# Fitting a nanobody to a bacterial cytochrome c

The surface this nanobody covers is a stretch of helix and its neighbouring loops on cytochrome c from a Saprospiraceae bacterium. It mixes hydrophobic side chains with polar groups that can form hydrogen bonds.

Target sequence, possibly one domain of the protein: MHSKFKSGIGVLVVLLFMISCGEKKKSVNVGKVVYTQNCQLCHGVDGKLGLNGSKDLTKSELTLSQRIEIISNGKNAMTPFRNILSKKEIEAVAGYTLTLVQQK

Starting nanobody: QVQLQESGGGLVQAGGSLRLSCAASGSGITVNIMGWYRQAPGKLRELVAAIDTSGKTDYADSVKGRFTISRDNAKNTVYLQMNSLKAEDTAVYYCNALIRVRGRGGLYWGQGTQVTVSS

This is the structural model for those sequences.
Amino acid sequence: MHSKFKSGIGVLVVLLFMISCGEKKKSVNVGKVVYTQNCQLCHGVDGKLGLNGSKDLTKSELTLSQRIEIISNGKNAMTPFRNILSKKEIEAVAGYTLTLVQQK
Amino acid sequence: QVQLQESGGGLVQAGGSLRLSCAASGSGITVNIMGWYRQAPGKLRELVAAIDTSGKTDYADSVKGRFTISRDNAKNTVYLQMNSLKAEDTAVYYCNALIRVRGRGGLYWGQGTQVTVSS
């Protein structure tokens, strides 16, 4: 009767698969969504727009931690997002902006 | 307190025109960059056009040459002139702005106005 997919093995594979897929896909989507809704107005779709004196994100050499700091606390004309976005949203969008740098 | 109010949406035939307006109101506000987003059913909200206080603009590629953003700084109002409308332009259009209230900045959204383009 255990020819029905050796129940123990099947359950473990399903759990591992679900955990992996959800975590990775969720993180990438959140960063882009947050960017579109909160950052794109000034920085443009590709990070190159200089509206309101904003910096070209594709040329930034800032680390992930430095990006998180600037997004959280603001810098110059850039408004602080600490009270607008959650910590996880700030981390996600900071990570997304790193993907804009590799456009050569 | 702070309010962005869109107007000018409606039903229009393909090839037609509409003009959207969005006025920012509130005590003690300073309005900075303003823009228009749109969201079609089942799709993510996308930027359509943006304009800063100096009048510098940016547009989505899909609307370049057909849409024009403008602003009246004295009225804290942004406009979107939409010409040569296509069925693909059907969406809810949202006003978005960076607004400081007594020096404290934040991003604000309007309630949205429906634009429907029929063929």
């Amino acid at each position: 009767m255990h020819s029905k997919f050796k129940s123990g093995i099947g359950v473990l594979v399903v759990l591992l698969f679900m955990i992996s897929c959800g975590e990775k896909k969720k993180s990438v989507n959140v960063g882009k969504v947050v960017y579109t809704q909160n950052c794109q107005l000034c920085h443009g779709v590709d990070g190159k727009l200089g509206l309101n004196g904003s910096k070209d994100l594709t040329k930034s050499e800032l680390t992930l931690s430095q990006r998180i700091e600037i997004i959280s606390n603001g810098k110059n004309a850039m408004t602080p997002f600490r009270n607008i976005l959650s910590k996880k949203e700030i981390e996600a969008v900071a990570g997304y902006t790193l993907t804009l740098v590799q456009q050569k | 307190q702070v309010q962005l109010q869109e107007s000018g949406g409606g039903l229009v035939q393909a090839g037609g025109s509409l003009r959207l307006s969005c006025a920012a109101s509130g005590s003690g506000i300073t309005v900075n960059i303003m823009g228009w987003y749109r969201q079609a059913p089942g799709k993510l909200r996308e930027l359509v056009a943006a304009i800063d206080t100096s009048g510098k603009t940016d547009y989505a590629d899909s609307v370049k040459g057909r849409f024009t953003i403008s602003r009246d700084n004295a009225k804290n109002t942004v406009y979107l002139q939409m010409n040569s409308l296509k069925a693909e332009d059907t969406a809810v259009y949202y006003c978005n702005a960076l607004i400081r209230v007594r020096g404290r900045g934040g991003l604000y959204w309007g309630q949205g106005t429906q634009v429907t383009v029929s063929s």

All structures and binding outcomes here are computed predictions, not laboratory measurements. Residues are numbered sequentially along each chain, not by an antibody scheme, and CDR1, CDR2 and CDR3 are the binder's variable loops. Each mutant is made from and compared with the running best, initially the starting nanobody. Substitutions are always in the binder.

## Mutant 1

Q: Lys56 in CDR2 rests against target Leu51, and Gly105 in CDR3 grazes target Thr79. Does changing lysine 56 to arginine and glycine 105 to tyrosine improve recognition of the target?

A: No; predicted recognition is about the same. Arg56 only brushes the target, while Tyr105 meets target Ala77 and hydrogen-bonds through its backbone to Thr79. Binder Tyr37 loses its packing against target Thr36, so gains and losses may cancel.

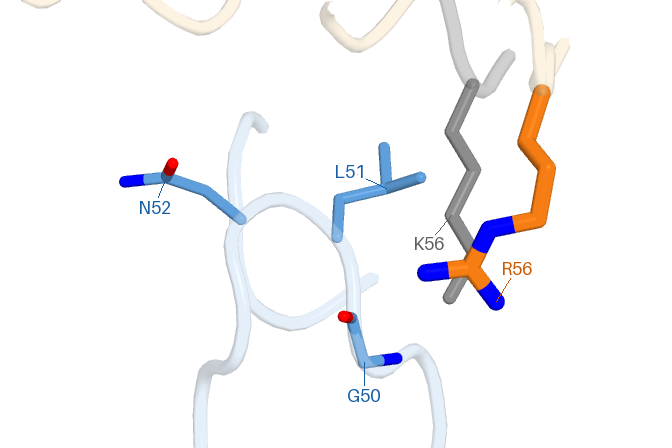
Lysine 56 to arginine beside target Gly50, Leu51 and Asn52, with the old side chain gray, the new one orange and target residues blue. In every panel, a dashed line is a polar contact in that particular model; some don't hold up in repeat predictions, and the text doesn't count them.

## Mutant 2

Q: Ile33 in CDR1 nestles against target Leu41, Cys42 and Leu51, and Leu107 in CDR3 against target Asn38 and Phe81. True or false: changing isoleucine 33 to leucine and leucine 107 to tyrosine strengthens binding.

A: False; predicted binding gets weaker. The binder cannot be placed reliably, so its new contacts are unknown. Either leucine's different branching or tyrosine's bulk could spoil the fit.

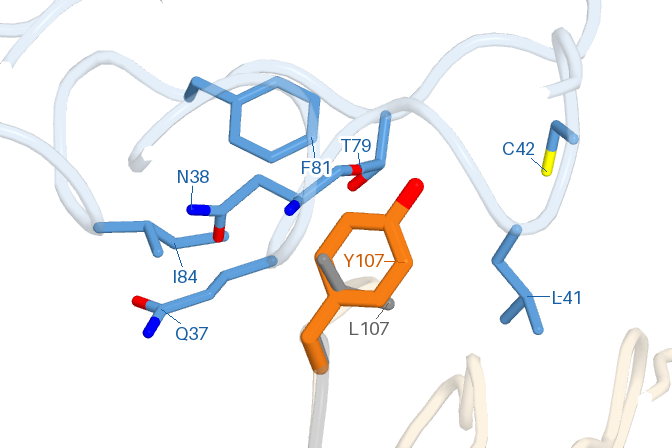
Leucine 107 to tyrosine, overlaid on the earlier design's pose, near target Asn38, Leu41, Phe81 and Ile84.

## Mutant 3

Q: Binder Leu107 lies against target Asn38 and Phe81. Tell me whether changing leucine 107 to methionine affects binding.

A: It doesn't appear to in the prediction. Met107 makes only light contact with target Leu41, Phe81 and Ile84. A flexible hydrophobic chain of similar size seems an adequate replacement.

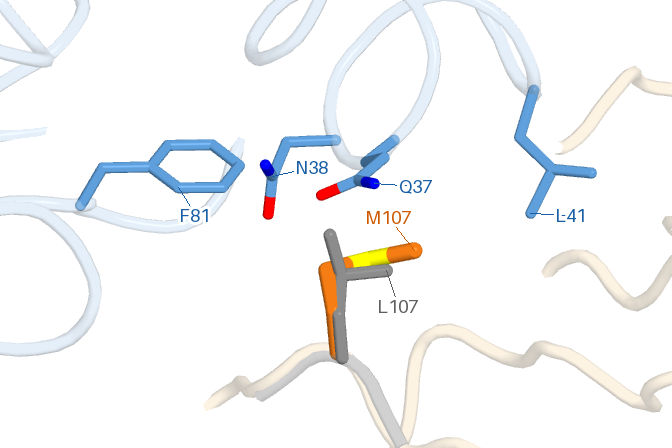
Leucine 107 to methionine near target Gln37, Asn38, Leu41 and Phe81.

## Mutant 4

Q: Binder Ile33 contacts target Leu41, Cys42 and Leu51, while Asp58 in CDR2 leans on target Leu49. Does changing isoleucine 33 to threonine and aspartate 58 to glutamate compromise binding?

A: No, predicted binding roughly matches the running best. Thr33 keeps target Leu41 and Cys42, loses Leu51 and hydrogen-bonds to Asn52. Glu58 still meets target Leu49. Threonine branches at its beta carbon, next to the backbone, just as isoleucine does, which may preserve the fit.

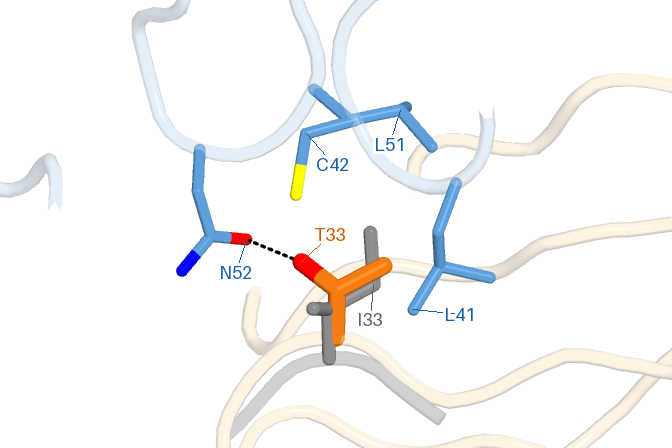
Isoleucine 33 to threonine among target Leu41, Cys42, Leu51 and Asn52.

## Mutant 5

Q: Leu98 in CDR3 skims target Asn52 and Thr79. Does changing leucine 98 to glycine confer improved recognition?

A: No; computed recognition is essentially unaffected, although the mutant's position on the target is uncertain. Since removing the side chain costs so little, leucine probably contributes little beside these polar residues.

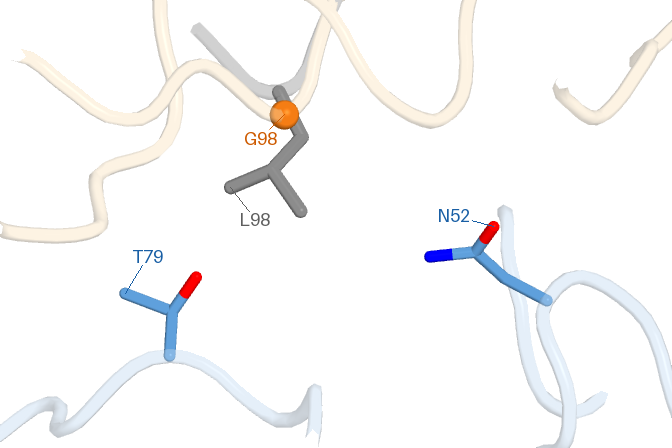
Leucine 98 to glycine beside target Asn52 and Thr79.

## Mutant 6

Q: Asn32 in CDR1 hydrogen-bonds to target Asn52, and binder Leu107 contacts target Asn38 and Phe81. True or false: changing asparagine 32 to serine and leucine 107 to glycine strengthens binding.

A: False; modelled binding weakens, and no dependable arrangement emerges. Glycine may leave target Phe81 uncovered, or serine may be too short to keep the hydrogen bond. The two effects cannot be separated.

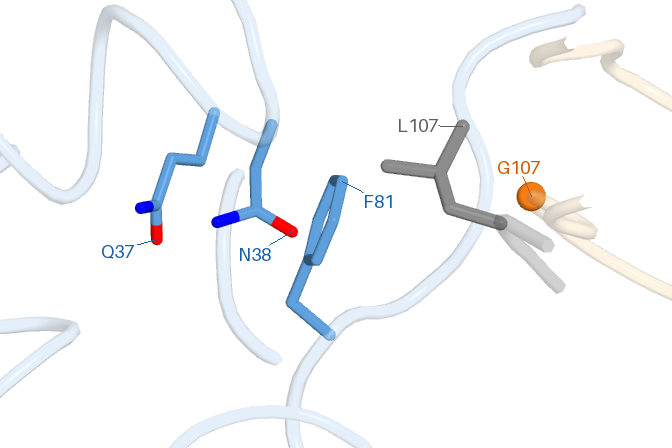
Leucine 107 to glycine near target Gln37, Asn38 and Phe81.

## Mutant 7

Q: Binder Asp58 sits against target Leu49. Tell me whether changing aspartate 58 to proline affects binding.

A: It doesn't appear to alter predicted binding. Pro58 contacts target Leu49 and Leu51. In the binder's framework, Tyr37 gains a hydrogen bond to the backbone of target Leu41, and the Leu47 backbone gains one to target Gln40. The contacts do not explain the lack of benefit.

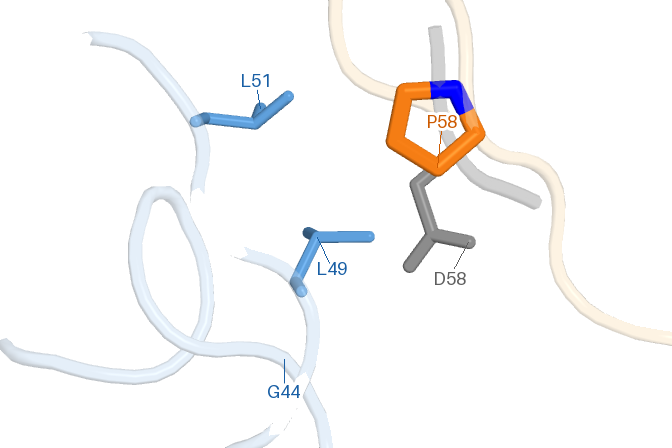
Aspartate 58 to proline near target Gly44, Leu49 and Leu51.

## Mutant 8

Q: Binder Lys56 lies along target Leu51. Does changing lysine 56 to arginine, by itself, compromise binding relative to the running best?

A: No, it is predicted to match it. Arg56 keeps the positive charge but only grazes target Gly50 and Leu51, while the backbone of binder Gly105 gains a hydrogen bond to target Thr79. Lysine's closer packing seems dispensable.

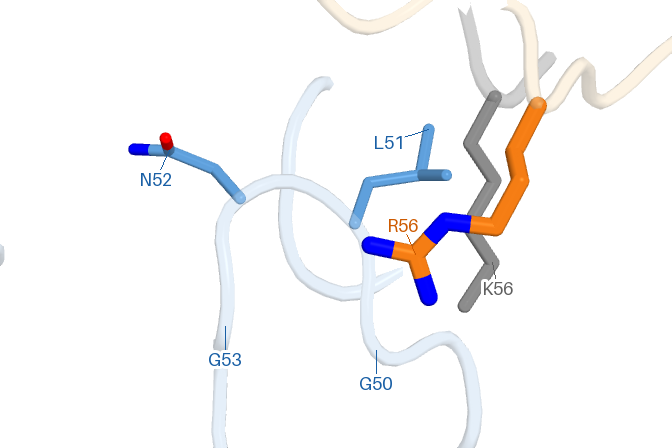
Lysine 56 to arginine beside target Gly50, Leu51, Asn52 and Gly53.

## Mutant 9

Q: Ala50 in CDR2 is just within reach of target Leu41 and Leu51. Does changing alanine 50 to leucine confer improved recognition?

A: No, predicted recognition worsens, and the binder has no clear placement. Although the neighbours are hydrophobic, the gap probably accommodates a methyl group and not much more.

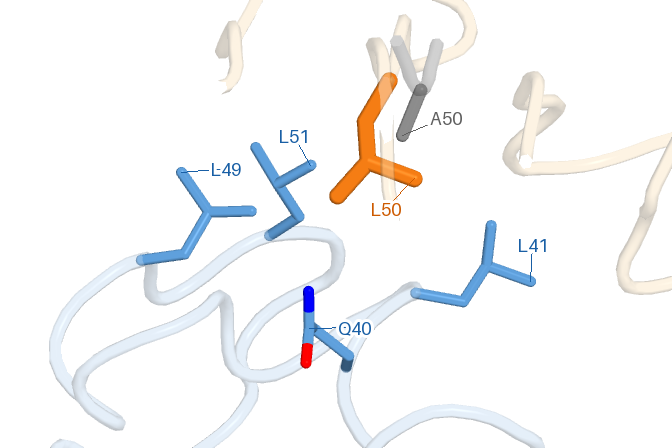
Alanine 50 to leucine near target Gln40, Leu41, Leu49 and Leu51.

## Mutant 10

Q: Asp52 in CDR2 contacts target Leu51 and hydrogen-bonds to the backbone of target Asn52. Asn96 in CDR3 brushes target Gln37 and Leu41. True or false: changing aspartate 52 to histidine and asparagine 96 to valine strengthens binding.

A: False; binding is expected to weaken. The complex is too uncertain to reveal new contacts. Histidine may fail to replace aspartate as a hydrogen-bond acceptor, though valine could also be responsible.

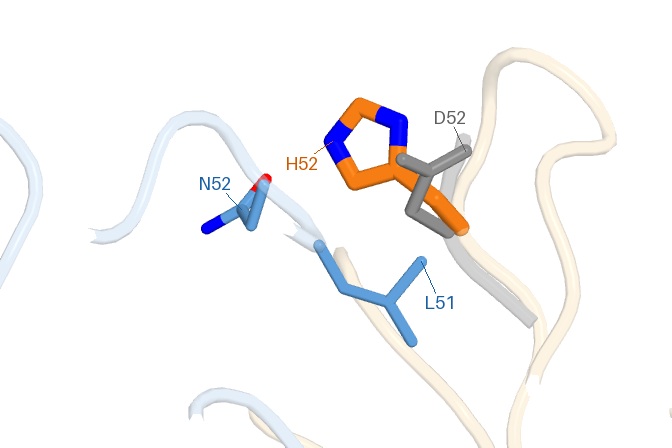
Aspartate 52 to histidine, overlaid on the earlier design's pose, beside target Leu51 and Asn52.

## Mutant 11

Q: Binder Gly105 makes glancing contact with target Thr79. Tell me whether changing glycine 105 to serine affects binding.

A: Apparently not; computed binding holds steady. Ser105 hydrogen-bonds to target Thr79 through its backbone. Glycine does the same in mutant 8, so serine's side chain probably adds little.

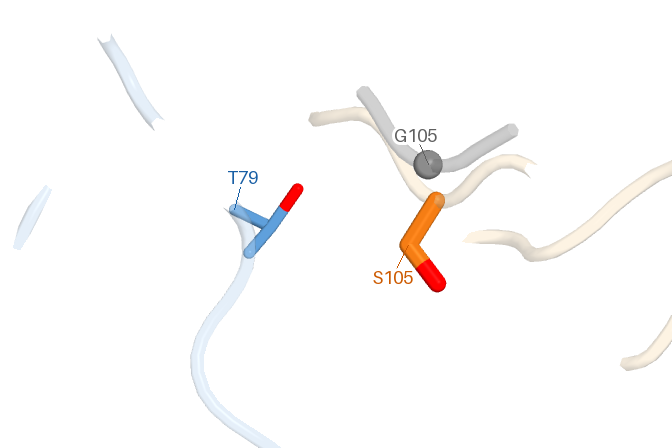
Glycine 105 to serine beside target Thr79.

## Mutant 12

Q: In CDR1, Asn32 hydrogen-bonds to target Asn52, and Ile33 fits against target Leu41, Cys42 and Leu51. Does changing asparagine 32 to threonine and isoleucine 33 to leucine compromise binding?

A: Yes, it compromises predicted binding and leaves the binder's orientation unresolved. Leu33 also appears in the weaker mutant 2, which makes its shape a suspect, but neither mutant isolates it.

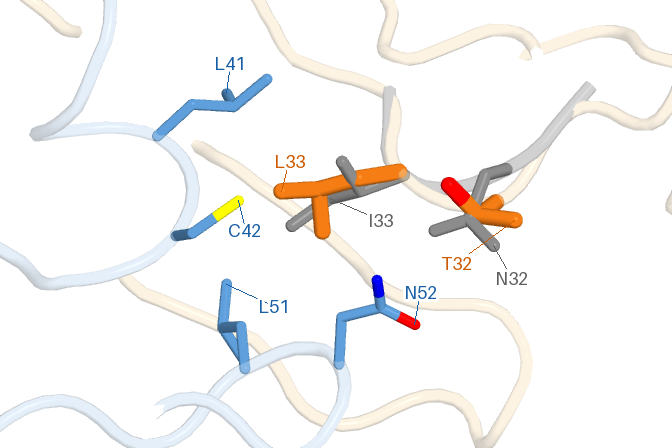
Isoleucine 33 to leucine and asparagine 32 to threonine near target Leu41, Cys42, Leu51 and Asn52.

## Mutant 13

Q: Binder Asn32 hydrogen-bonds to target Asn52, and binder Asp58 touches target Leu49. Does changing asparagine 32 to histidine and aspartate 58 to phenylalanine improve recognition?

A: No; modelled recognition is much the same. His32 only skims target Asn52, Phe58 rests on target Leu49, and the framework hydrogen bonds of mutant 7 reappear. Position 58 seems permissive, and the bond from Asn32 is either dispensable or compensated for.

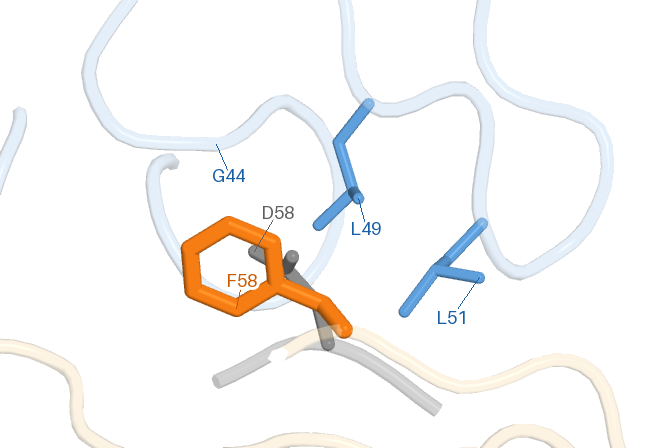
Aspartate 58 to phenylalanine near target Gly44, Leu49 and Leu51.

## Mutant 14

Q: Binder Ile33 sits among target Leu41, Cys42 and Leu51. True or false: changing isoleucine 33 to phenylalanine strengthens binding.

A: False; predicted binding gets weaker, with no trustworthy geometry to inspect. Hydrophobicity alone seems insufficient here, and the rigid aromatic ring is probably too large for the space.

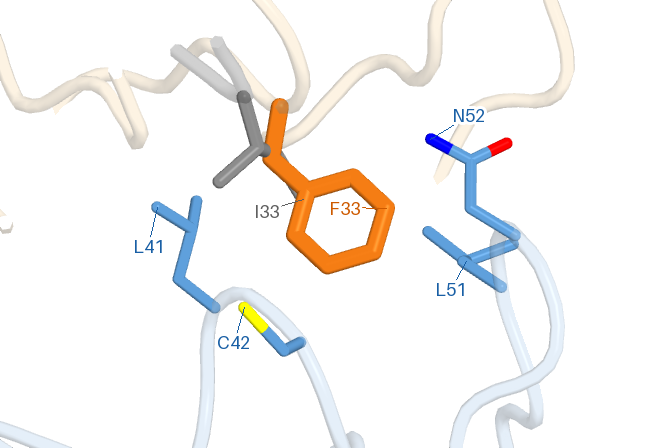
Isoleucine 33 to phenylalanine among target Leu41, Cys42, Leu51 and Asn52.

## Mutant 15

Q: In CDR3, Leu98 lightly contacts target Asn52 and Thr79, and Gly105 grazes the same threonine. Tell me whether changing leucine 98 to glutamine and glycine 105 to asparagine affects binding.

A: It seems to: predicted binding improves greatly, and this mutant replaces the starting nanobody as the running best. Both new side chains hydrogen-bond to the backbone of target Ala77. Gln98 also hydrogen-bonds to target Thr79, while Asn105 rests against it. Target Asn52 loses its bond to binder Asn32, but gains packing with binder Ile33 and Asp52 and a hydrogen bond with the backbone of binder Thr53.

Amides can both donate and accept hydrogen bonds, which likely suits this loop's accessible backbone and threonine hydroxyl. The credit belongs to the pair, since neither substitution is tested alone.

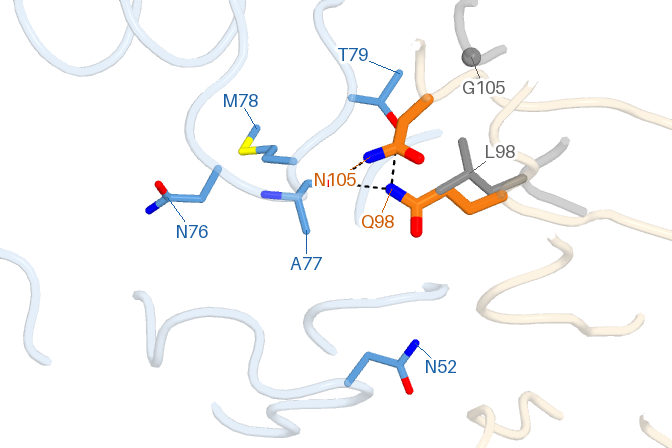
Leucine 98 to glutamine and glycine 105 to asparagine near target Asn52, Asn76, Ala77, Met78 and Thr79.

## Mutant 16

Q: Binder Asp52 now presses against target Leu51 and Asn52 and hydrogen-bonds to the latter's backbone. Does changing aspartate 52 to leucine compromise binding relative to the running best?

A: Yes, predicted binding is far weaker, and the binder cannot be positioned with confidence. Leucine has a similar branched outline but its side chain cannot accept a hydrogen bond, suggesting that aspartate's polar tip matters.

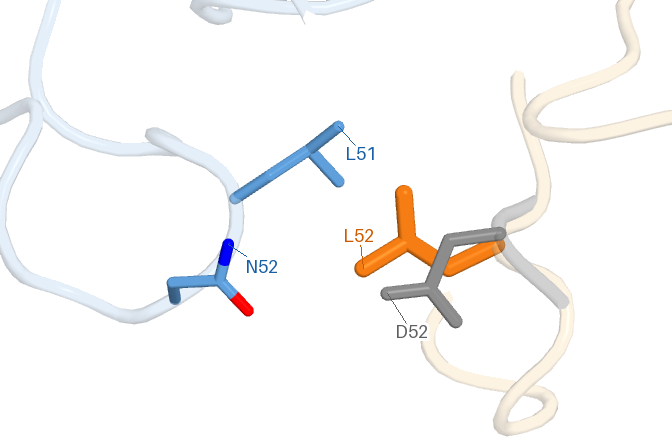
Aspartate 52 to leucine beside target Leu51 and Asn52.

## Mutant 17

Q: Binder Asp52 engages target Leu51 and Asn52, while binder Gln98 hydrogen-bonds to target Ala77 and Thr79. Does changing aspartate 52 to tyrosine and glutamine 98 to lysine confer improved recognition?

A: No, computed recognition worsens sharply, and no reliable complex emerges. Tyrosine may crowd the target loop, and lysine adds a charge while lacking glutamine's ability to accept hydrogen bonds. Either could account for the loss.

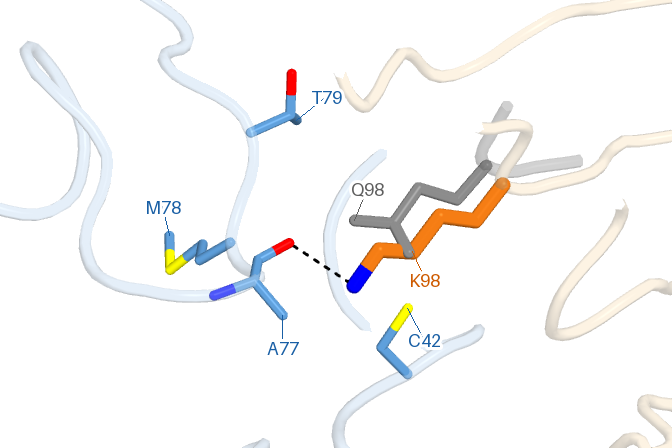
Glutamine 98 to lysine near target Cys42, Ala77, Met78 and Thr79.

## Mutant 18

Q: Binder Ile33 now contacts target Leu41, Cys42, Leu51 and Asn52. True or false: changing isoleucine 33 to valine strengthens binding.

A: True, predicted binding improves, and Val33 joins Gln98 and Asn105 in the running best. Valine touches the same target residues, so the contacts alone do not explain the gain. It keeps the beta branch with one carbon fewer, which may ease a tight fit.

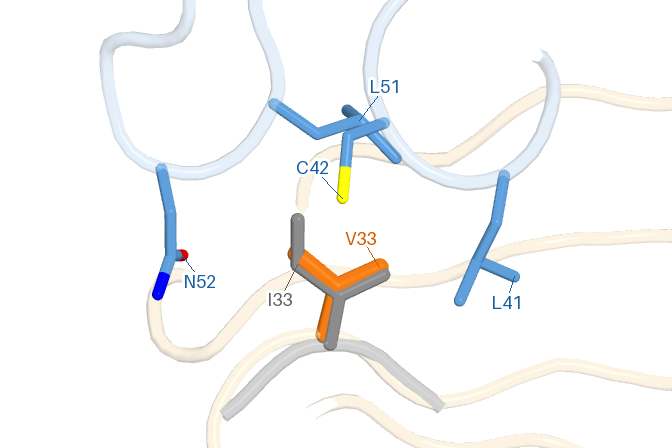
Isoleucine 33 to valine among target Leu41, Cys42, Leu51 and Asn52.

## Mutant 19

Q: Thr53 in CDR2 lies against target Asn52 and hydrogen-bonds to it through both backbone and side chain. Tell me whether changing threonine 53 to valine affects binding.

A: It seems to: predicted binding weakens, so Thr53 stays. Val53 makes no consistent contact with the target, and binder Asp52 loses its packing against target Asn52. New contacts from binder Asn32 and Gln98 to that asparagine, and from binder Lys56 to target Leu49, do not compensate. Valine resembles threonine with a methyl in place of the hydroxyl, so the hydroxyl is probably what counts.

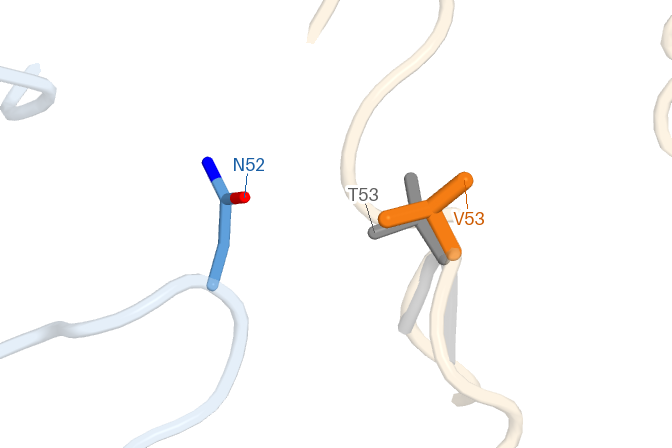
Threonine 53 to valine beside target Asn52.

## The overall best design

Mutant 18 is the overall best, carrying isoleucine 33 to valine, leucine 98 to glutamine and glycine 105 to asparagine. Its predicted binding is far better than the starting nanobody's, though confidence in the modelled interface is moderate.

Final sequence: QVQLQESGGGLVQAGGSLRLSCAASGSGITVNVMGWYRQAPGKLRELVAAIDTSGKTDYADSVKGRFTISRDNAKNTVYLQMNSLKAEDTAVYYCNAQIRVRGRNGLYWGQGTQVTVSS

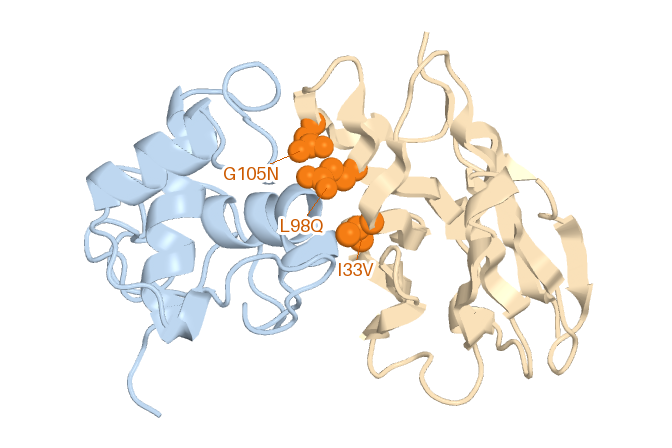
The whole final complex, with the target pale blue, the binder pale orange and the side chains that differ from the start as orange spheres.

## What this target wants from a binder

The predictions favor polar partners for the target's loops. At target Ala77 and Thr79, they favor the binder amides Gln98 and Asn105 together. At target Asn52, they favor the short hydrogen-bonding side chains of binder Asp52 and Thr53. The hydrophobic patch of target Leu41, Cys42 and Leu51 appears to suit a compact, beta-branched residue at binder position 33, preferably valine, with a small alanine at 50.

Along the target helix, binder Tyr37 meets target Thr36 and Gln37, and binder Leu47 meets target Gln40 and Leu41, though neither framework position is varied. Binder Leu107 covers target Asn38 and Phe81, and methionine serves about as well. The substitutions tried at binder positions 56 and 58 bring no predicted benefit.

The predictions argue against bulk at binder positions 33 and 50, and against trading the polar groups at 52 and 53 for hydrophobic ones, even of similar shape. Leucine at 33, lysine at 98, and glycine or tyrosine at 107 also merit caution, although they are tested only alongside other substitutions.